The target is a DUF1488 domain-containing protein from Rhodopseudomonas.

Target sequence: MTFTSGKFRGYDGDRSVVLFSMMDDYTEVPCAISSDAMDFLDGAKRTPAAQREQQFMRLRASIEQRAEHKFVHAELEGNPAGVILRSIDFR

Starting nanobody, numbered sequentially along the chain: QVQLQESGGGLVEAGGSLRLSCLGSGLTFSLYYMGWFRQAPGKEREFVASISRSGSSTNYADSVKGRFTISRDNAKNTVYLQMSSLKPEDTAVYYCAGIRPGSPTVWGQGTQVTVSS

Here is the predicted structure of the unmutated complex.
């Protein structure tokens, strides 16, 4: 695949999402994953905000695989347009 | 200004072949992942195939693997879908799409493919 890991960009508590990116060569793909989706993947419940980066890193391979799938299927949304992952994307 | 135009659709008997083309204008073609999608009556639009910017990587829906081939010619601003072993369930309007991070997806107008049994 042409996509590689990008950056962990932070946890947005107001929207309850972790922001991150993937790379297509030098082009950055903006991505987000809901805290609920990460807890679902992790078998966790109400993970504290301070632990969200560590949780993301633990789950990164699964998260990025699903994000790449949505990208190549043109399932983009948001402004700027990118990939948003929710619990439904992992069921 | 940015436009995609599909062509090559039509009526074909089951087991037959068709080649769809998608010509881009008003865009730098090599910046886009390109895809083919289809929508049958009463159904949601579904993914068929995609191809990376250089053409080095392709993806296919399971329902078309081994029967359809996506390709591109960036010098001609064109992407192709070679369809073979066509089945009645392949009947749909086929859409070309241009996909680029941070930008809205560009959609073509569609071309009808009808496969008779």

All structures and binding effects described here are computed rather than measured, so however plausible, they remain predictions.

## Round 1: G102Y and T105V

In the binder's CDR3, G102 forms a backbone-to-backbone hydrogen bond with target A81, and T105 grazes target A74 and L76. What happens with G102Y and T105V together?

The result is a predicted gain, and this design becomes the template, the best so far, on which new mutations are made and judged. Y102 keeps the hydrogen bond and rests against target P30 and P80, while V105 packs against A74 and L76. Added nonpolar contact probably helps, though the two contributions cannot be separated.

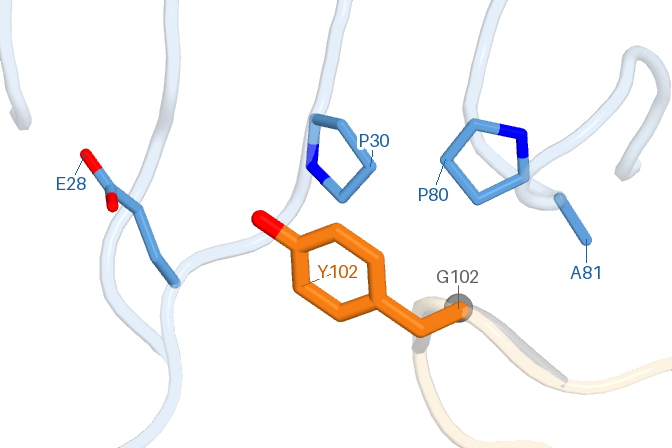
G102Y near target E28, P30, P80 and A81, with the old side chain in gray, the new in orange and target residues in blue. Only one of the repeated predictions is pictured each time, with dashes for its possible hydrogen bonds; some don't hold up in repeat predictions, and the text doesn't count them.

## Round 2: Y33I

The binder's Y33, in CDR1, lies against target F3, D24, F71 and V72. How does Y33I fare?

It brings a large predicted loss. The binder can no longer be placed reliably on the target. A short, branched side chain probably cannot span the patch that tyrosine covers.

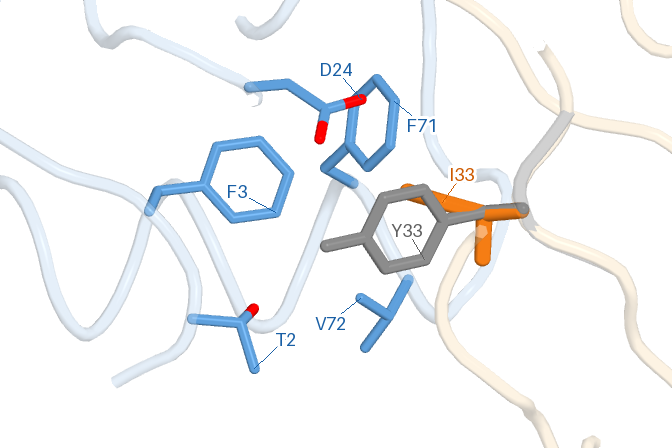
Y33I laid onto the template's pose, with target T2, F3, D24, F71 and V72.

## Round 3: S50Q

S50, in the binder's CDR2, only brushes target V72. What does S50Q do?

A large loss is predicted. No dependable model of the complex emerges, but one possibility is that glutamine needs more room than this site offers.

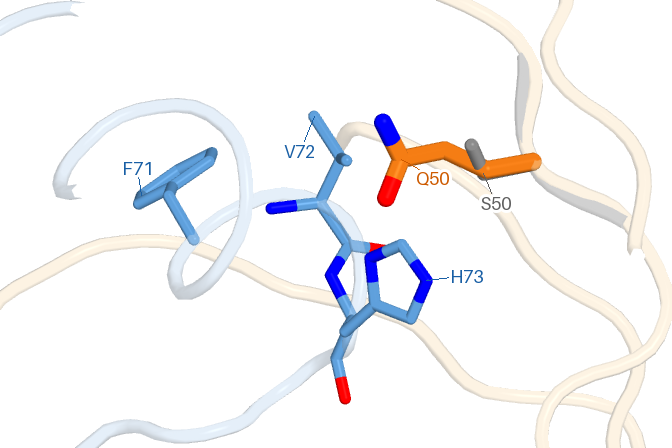
S50Q laid onto the template's pose, with target F71, V72 and H73.

## Round 4: R100I and P101V

In CDR3, binder R100 lightly touches target F71 and L76, while P101 sits against target T27, V29 and F71. What follows from R100I with P101V?

The pair gives a predicted loss. I100 grazes only L76, and V101 keeps V29 and F71 but trades T27 for target P30. Proline's rigid ring may help shape the loop, though either mutation could be responsible.

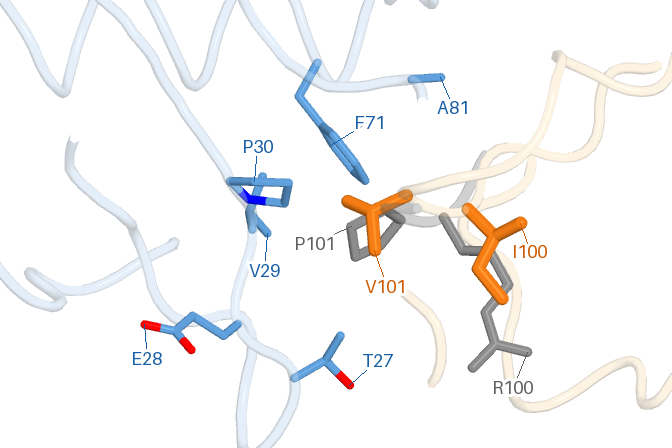
P101V and R100I, with target T27, E28, V29, P30, F71 and A81.

## Round 5: Y102F

The binder's Y102 contacts target P30 and P80 and bonds through its backbone to target A81. What is the effect of Y102F, which removes the hydroxyl?

The outcome is a predicted loss. F102 makes the same contacts, so they do not explain it. The hydroxyl may suit a partly water-exposed position.

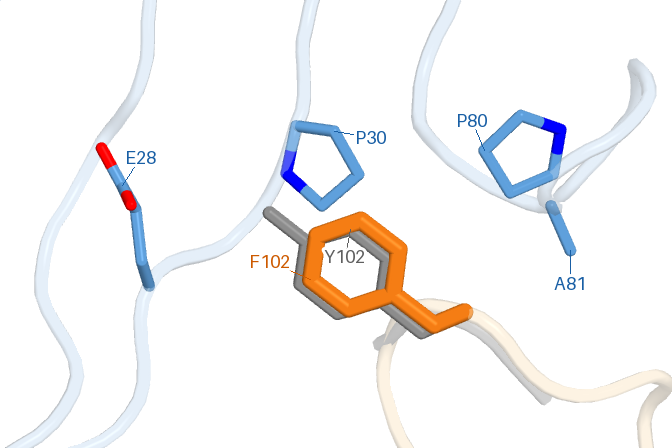
Y102F, with target E28, P30, P80 and A81.

## Round 6: P104D

P104, in the binder's CDR3, makes only glancing contact with target A81. How does P104D compare with the template?

It shows a large predicted loss, and the binding arrangement becomes uncertain. With so little direct contact at stake, the cause may be a looser loop or a poorly accommodated negative charge.

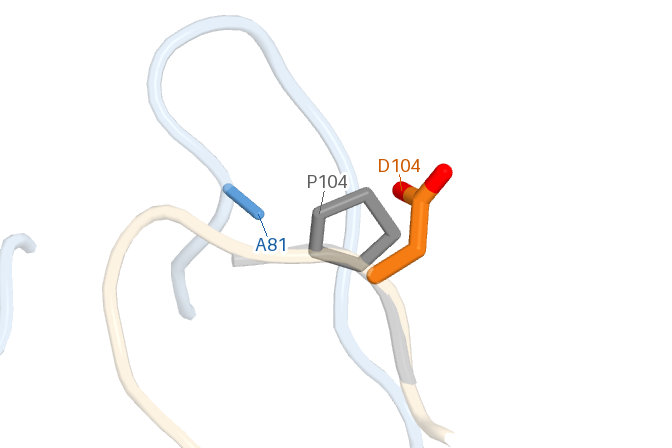
P104D beside target A81.

## Round 7: I99V and R100I

Binder I99, in CDR3, packs against target F71, A74 and L76, and its neighbor R100 skims F71 and L76. What comes of combining I99V with R100I?

Together they produce a large predicted loss, with no reliable placement on the target. R100I also appears in the milder loss of round 4, which hints that shortening residue 99 is costly, but neither mutation is tested alone.

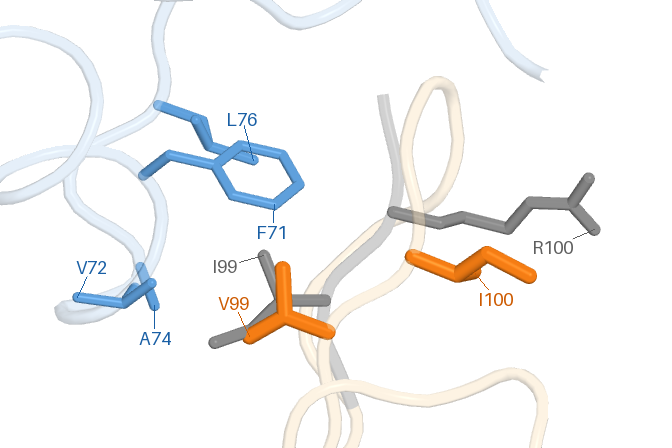
I99V and R100I, with target F71, V72, A74 and L76.

## Round 8: R53L and S57N

In CDR2, binder R53 forms salt bridges with target D24 and D25 and a hydrogen bond to the D24 backbone. Binder S57 grazes target T2. What do R53L and S57N do together?

Predicted binding is about unchanged, and the template stays. L53 only brushes D24, and N57 stays in light contact with T2. The salt bridges may be worth little overall, as is common where water competes for the charges, or the mutations may offset each other.

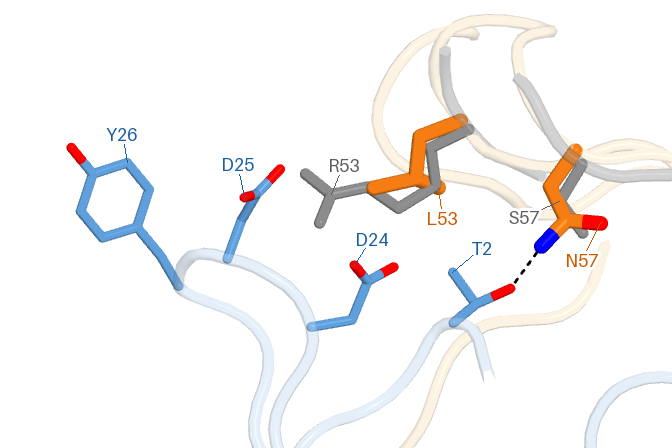
R53L and S57N, with target T2, D24, D25 and Y26.

## Round 9: S50E

Binder S50 has just a light contact with target V72. What happens with the acidic replacement S50E?

This is a predicted loss, and the complex cannot be modelled with confidence. Glutamate and glutamine are similar in size and both do worse than serine, which points to bulk more than charge.

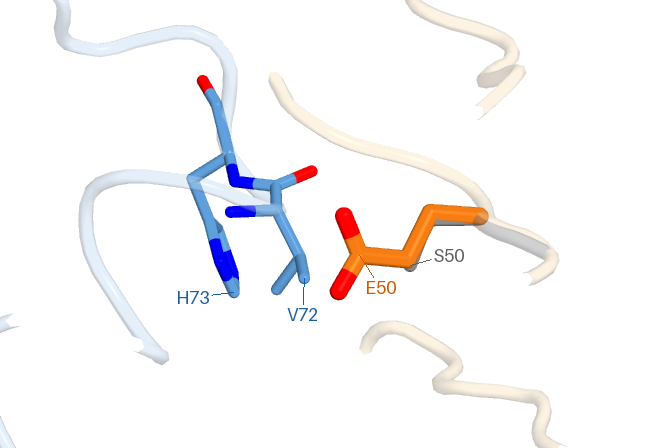
S50E laid onto the template's pose, with target V72 and H73.

## Round 10: R100T and P101F

Binder R100 skims target F71 and L76, and P101 rests on target T27, V29 and F71. How does the design respond to R100T with P101F?

A large predicted loss follows, leaving no trustworthy contacts to inspect. Phenylalanine might crowd the site or alter the loop's shape, although R100T could also contribute.

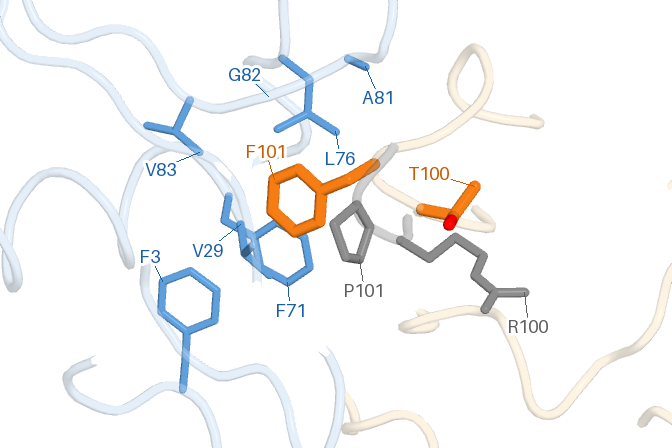
P101F and R100T, with target F3, V29, F71, L76, A81, G82 and V83.

## Round 11: R53K

Binder R53 pairs with the charges of target D24 and D25 and bonds to the D24 backbone. What does R53K, which keeps the positive charge, do?

It yields a predicted gain and becomes the template. K53 retains both salt bridges but not the backbone bond, and binder P101 loses its contact with target T27. These changes do not explain the gain; lysine may simply fit more easily beside the acidic pair.

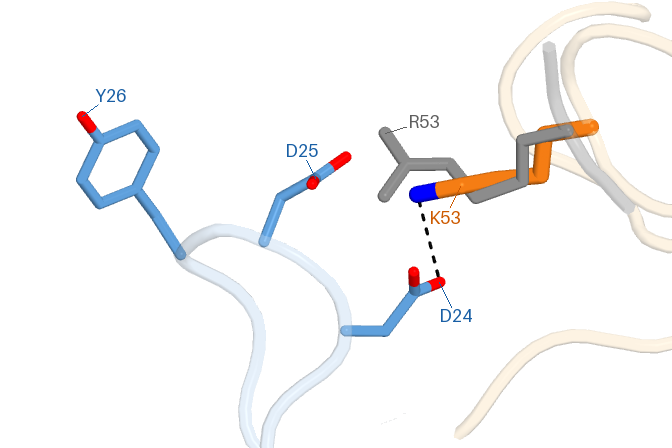
R53K, with target D24, D25 and Y26.

## Round 12: I99W

Binder I99 sits against the nonpolar side chains of target F71, A74 and L76. What happens when I99W puts a much bigger residue there?

A large gain is predicted, and this design is the new template. W99 keeps those partners, adds target V72 and hydrogen-bonds to the F71 backbone. Tryptophan probably suits this patch because it combines a broad nonpolar face with a hydrogen-bond donor.

The surrounding interface also shifts. Binder S50 now bonds to the V72 backbone, binder N59 meets V72, and P101 regains target T27. Binder F37 loses its packing against target H73, as do binder V105 and W107 against A74.

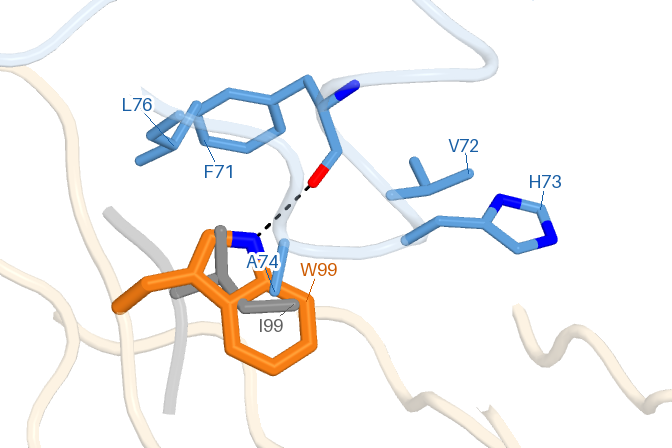
I99W, with target F71, V72, H73, A74 and L76.

## Round 13: K53H and P101Q

In the current template, binder K53 forms a salt bridge with target D24, and P101 contacts target T27, V29 and F71. What is the result of K53H with P101Q?

The combination causes a large predicted loss. H53 touches and hydrogen-bonds to D24 without a salt bridge. Q101 keeps T27 and V29 but loses F71, while binder Y33 gains contact with target V72. Since round 8 tolerates losing the charge at 53, the proline replacement is the likelier cause, though it is not isolated.

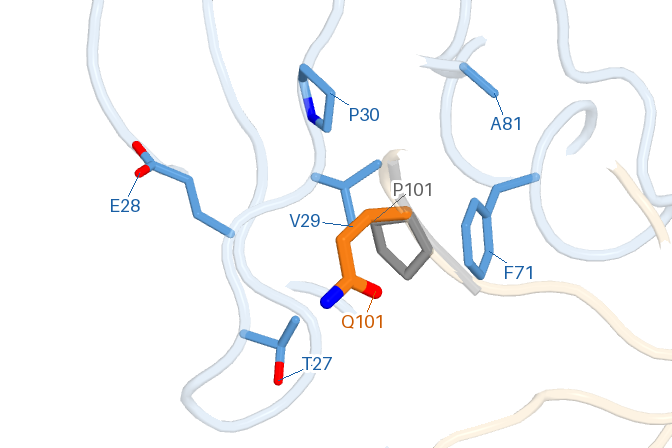
P101Q, with target T27, E28, V29, P30, F71 and A81.

## Round 14: W99L

Binder W99 covers target F71, V72, A74 and L76 and bonds to the F71 backbone. How does W99L fare?

The prediction is a large loss. L99 reaches F71, V72 and A74 but gives up L76 and the hydrogen bond. Binder S50 and N59 also lose their interactions with V72. New contacts from binder F37, Y102 and V105 to target H73, E28 and A74, respectively, do not compensate. Hydrophobic character alone therefore seems unable to replace tryptophan's reach and hydrogen bonding.

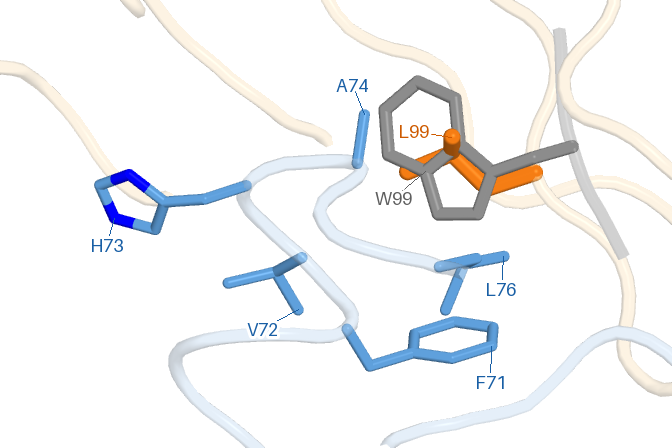
W99L, with target F71, V72, H73, A74 and L76.

## Round 15: S57A

Binder S57, in CDR2, just reaches target T2. What does S57A change?

Predicted binding holds about level, and the template is kept. A57 grazes target M1 instead. As in round 8, this position appears to be a tolerant one at the rim of the interface.

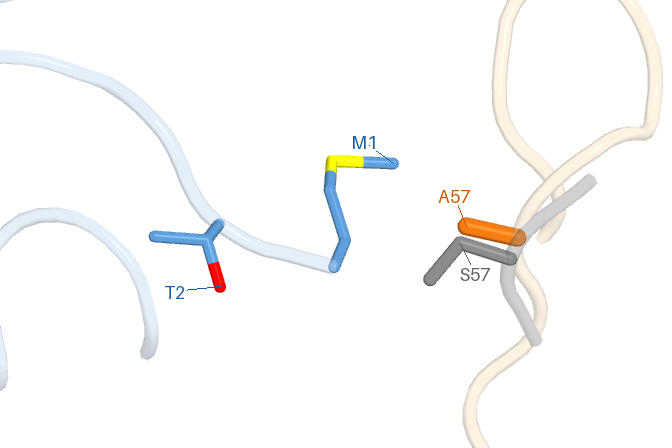
S57A, with target M1 and T2.

## Round 16: V105T

Binder V105, in CDR3, now makes only faint contact with target A74. What happens when V105T restores the starting residue?

Neither a clear gain nor a clear loss is predicted, so the template keeps V105. T105 touches A74 just as lightly. Valine seems to matter little with W99 present, though this does not settle its role in round 1.

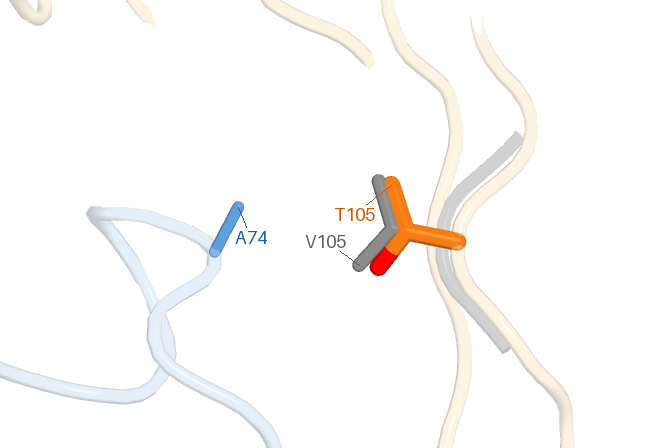
V105T beside target A74.

## Round 17: Y33E

Binder Y33, in CDR1, lies against target F3, D24 and F71 and hydrogen-bonds to D24. What is the effect of Y33E?

It leads to a large predicted loss. E33 still contacts F71, but loses F3 and the hydrogen bond and places its negative charge near D24. Binder K53 gains a bond to the D24 backbone, which does not make up the difference. Repulsion probably adds to the cost of removing the ring, a cost already suggested by the uncharged Y33I.

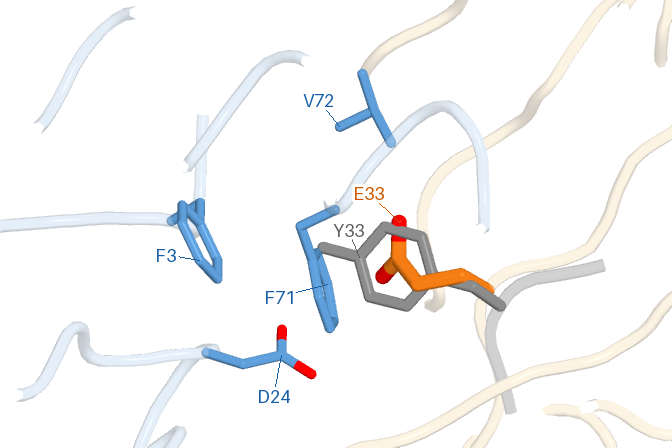
Y33E, with target F3, D24, F71 and V72.

## What the target wants

The best design is the template from round 12. It carries R53K, I99W, G102Y and T105V, shows a large predicted gain over the start, and has a confidently modelled interface.

Final sequence: QVQLQESGGGLVEAGGSLRLSCLGSGLTFSLYYMGWFRQAPGKEREFVASISKSGSSTNYADSVKGRFTISRDNAKNTVYLQMSSLKPEDTAVYYCAGWRPYSPVVWGQGTQVTVSS

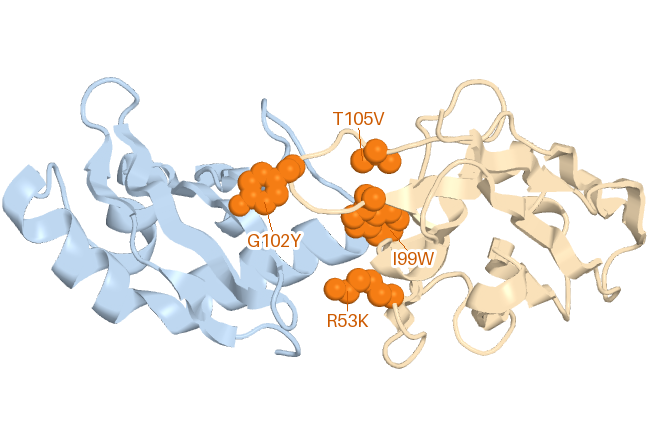
The final complex, with the target in pale blue, the binder in pale orange and side chains that differ from the start as orange spheres.

The predictions favor broad coverage of target F71, V72, A74 and L76, with tryptophan at binder position 99 supplying both packing and a hydrogen bond to the target backbone. They also favor two binder tyrosines: Y33 against target F3, D24 and F71, and Y102 against target P30 and P80, with its backbone bonded to A81. Binder framework residues F37 and F47 add contacts with target A74 and H73.

In the binder's CDR2, the preferred residues are a small serine at 50, which joins N59 at target V72, and lysine at 53 near target D24, although that charge may not be essential. In CDR3, the predictions support keeping P104 and probably P101, which contacts target T27, V29 and F71 but is only ever changed alongside another residue. Binder positions 57 and 105 tolerate the modest changes tried.

On these predictions, the changes to avoid in the binder are smaller aliphatic residues at 99, removal of the ring at 33 or the hydroxyl at 102, longer side chains at 50, replacement of the CDR3 prolines, and a negative charge facing target D24.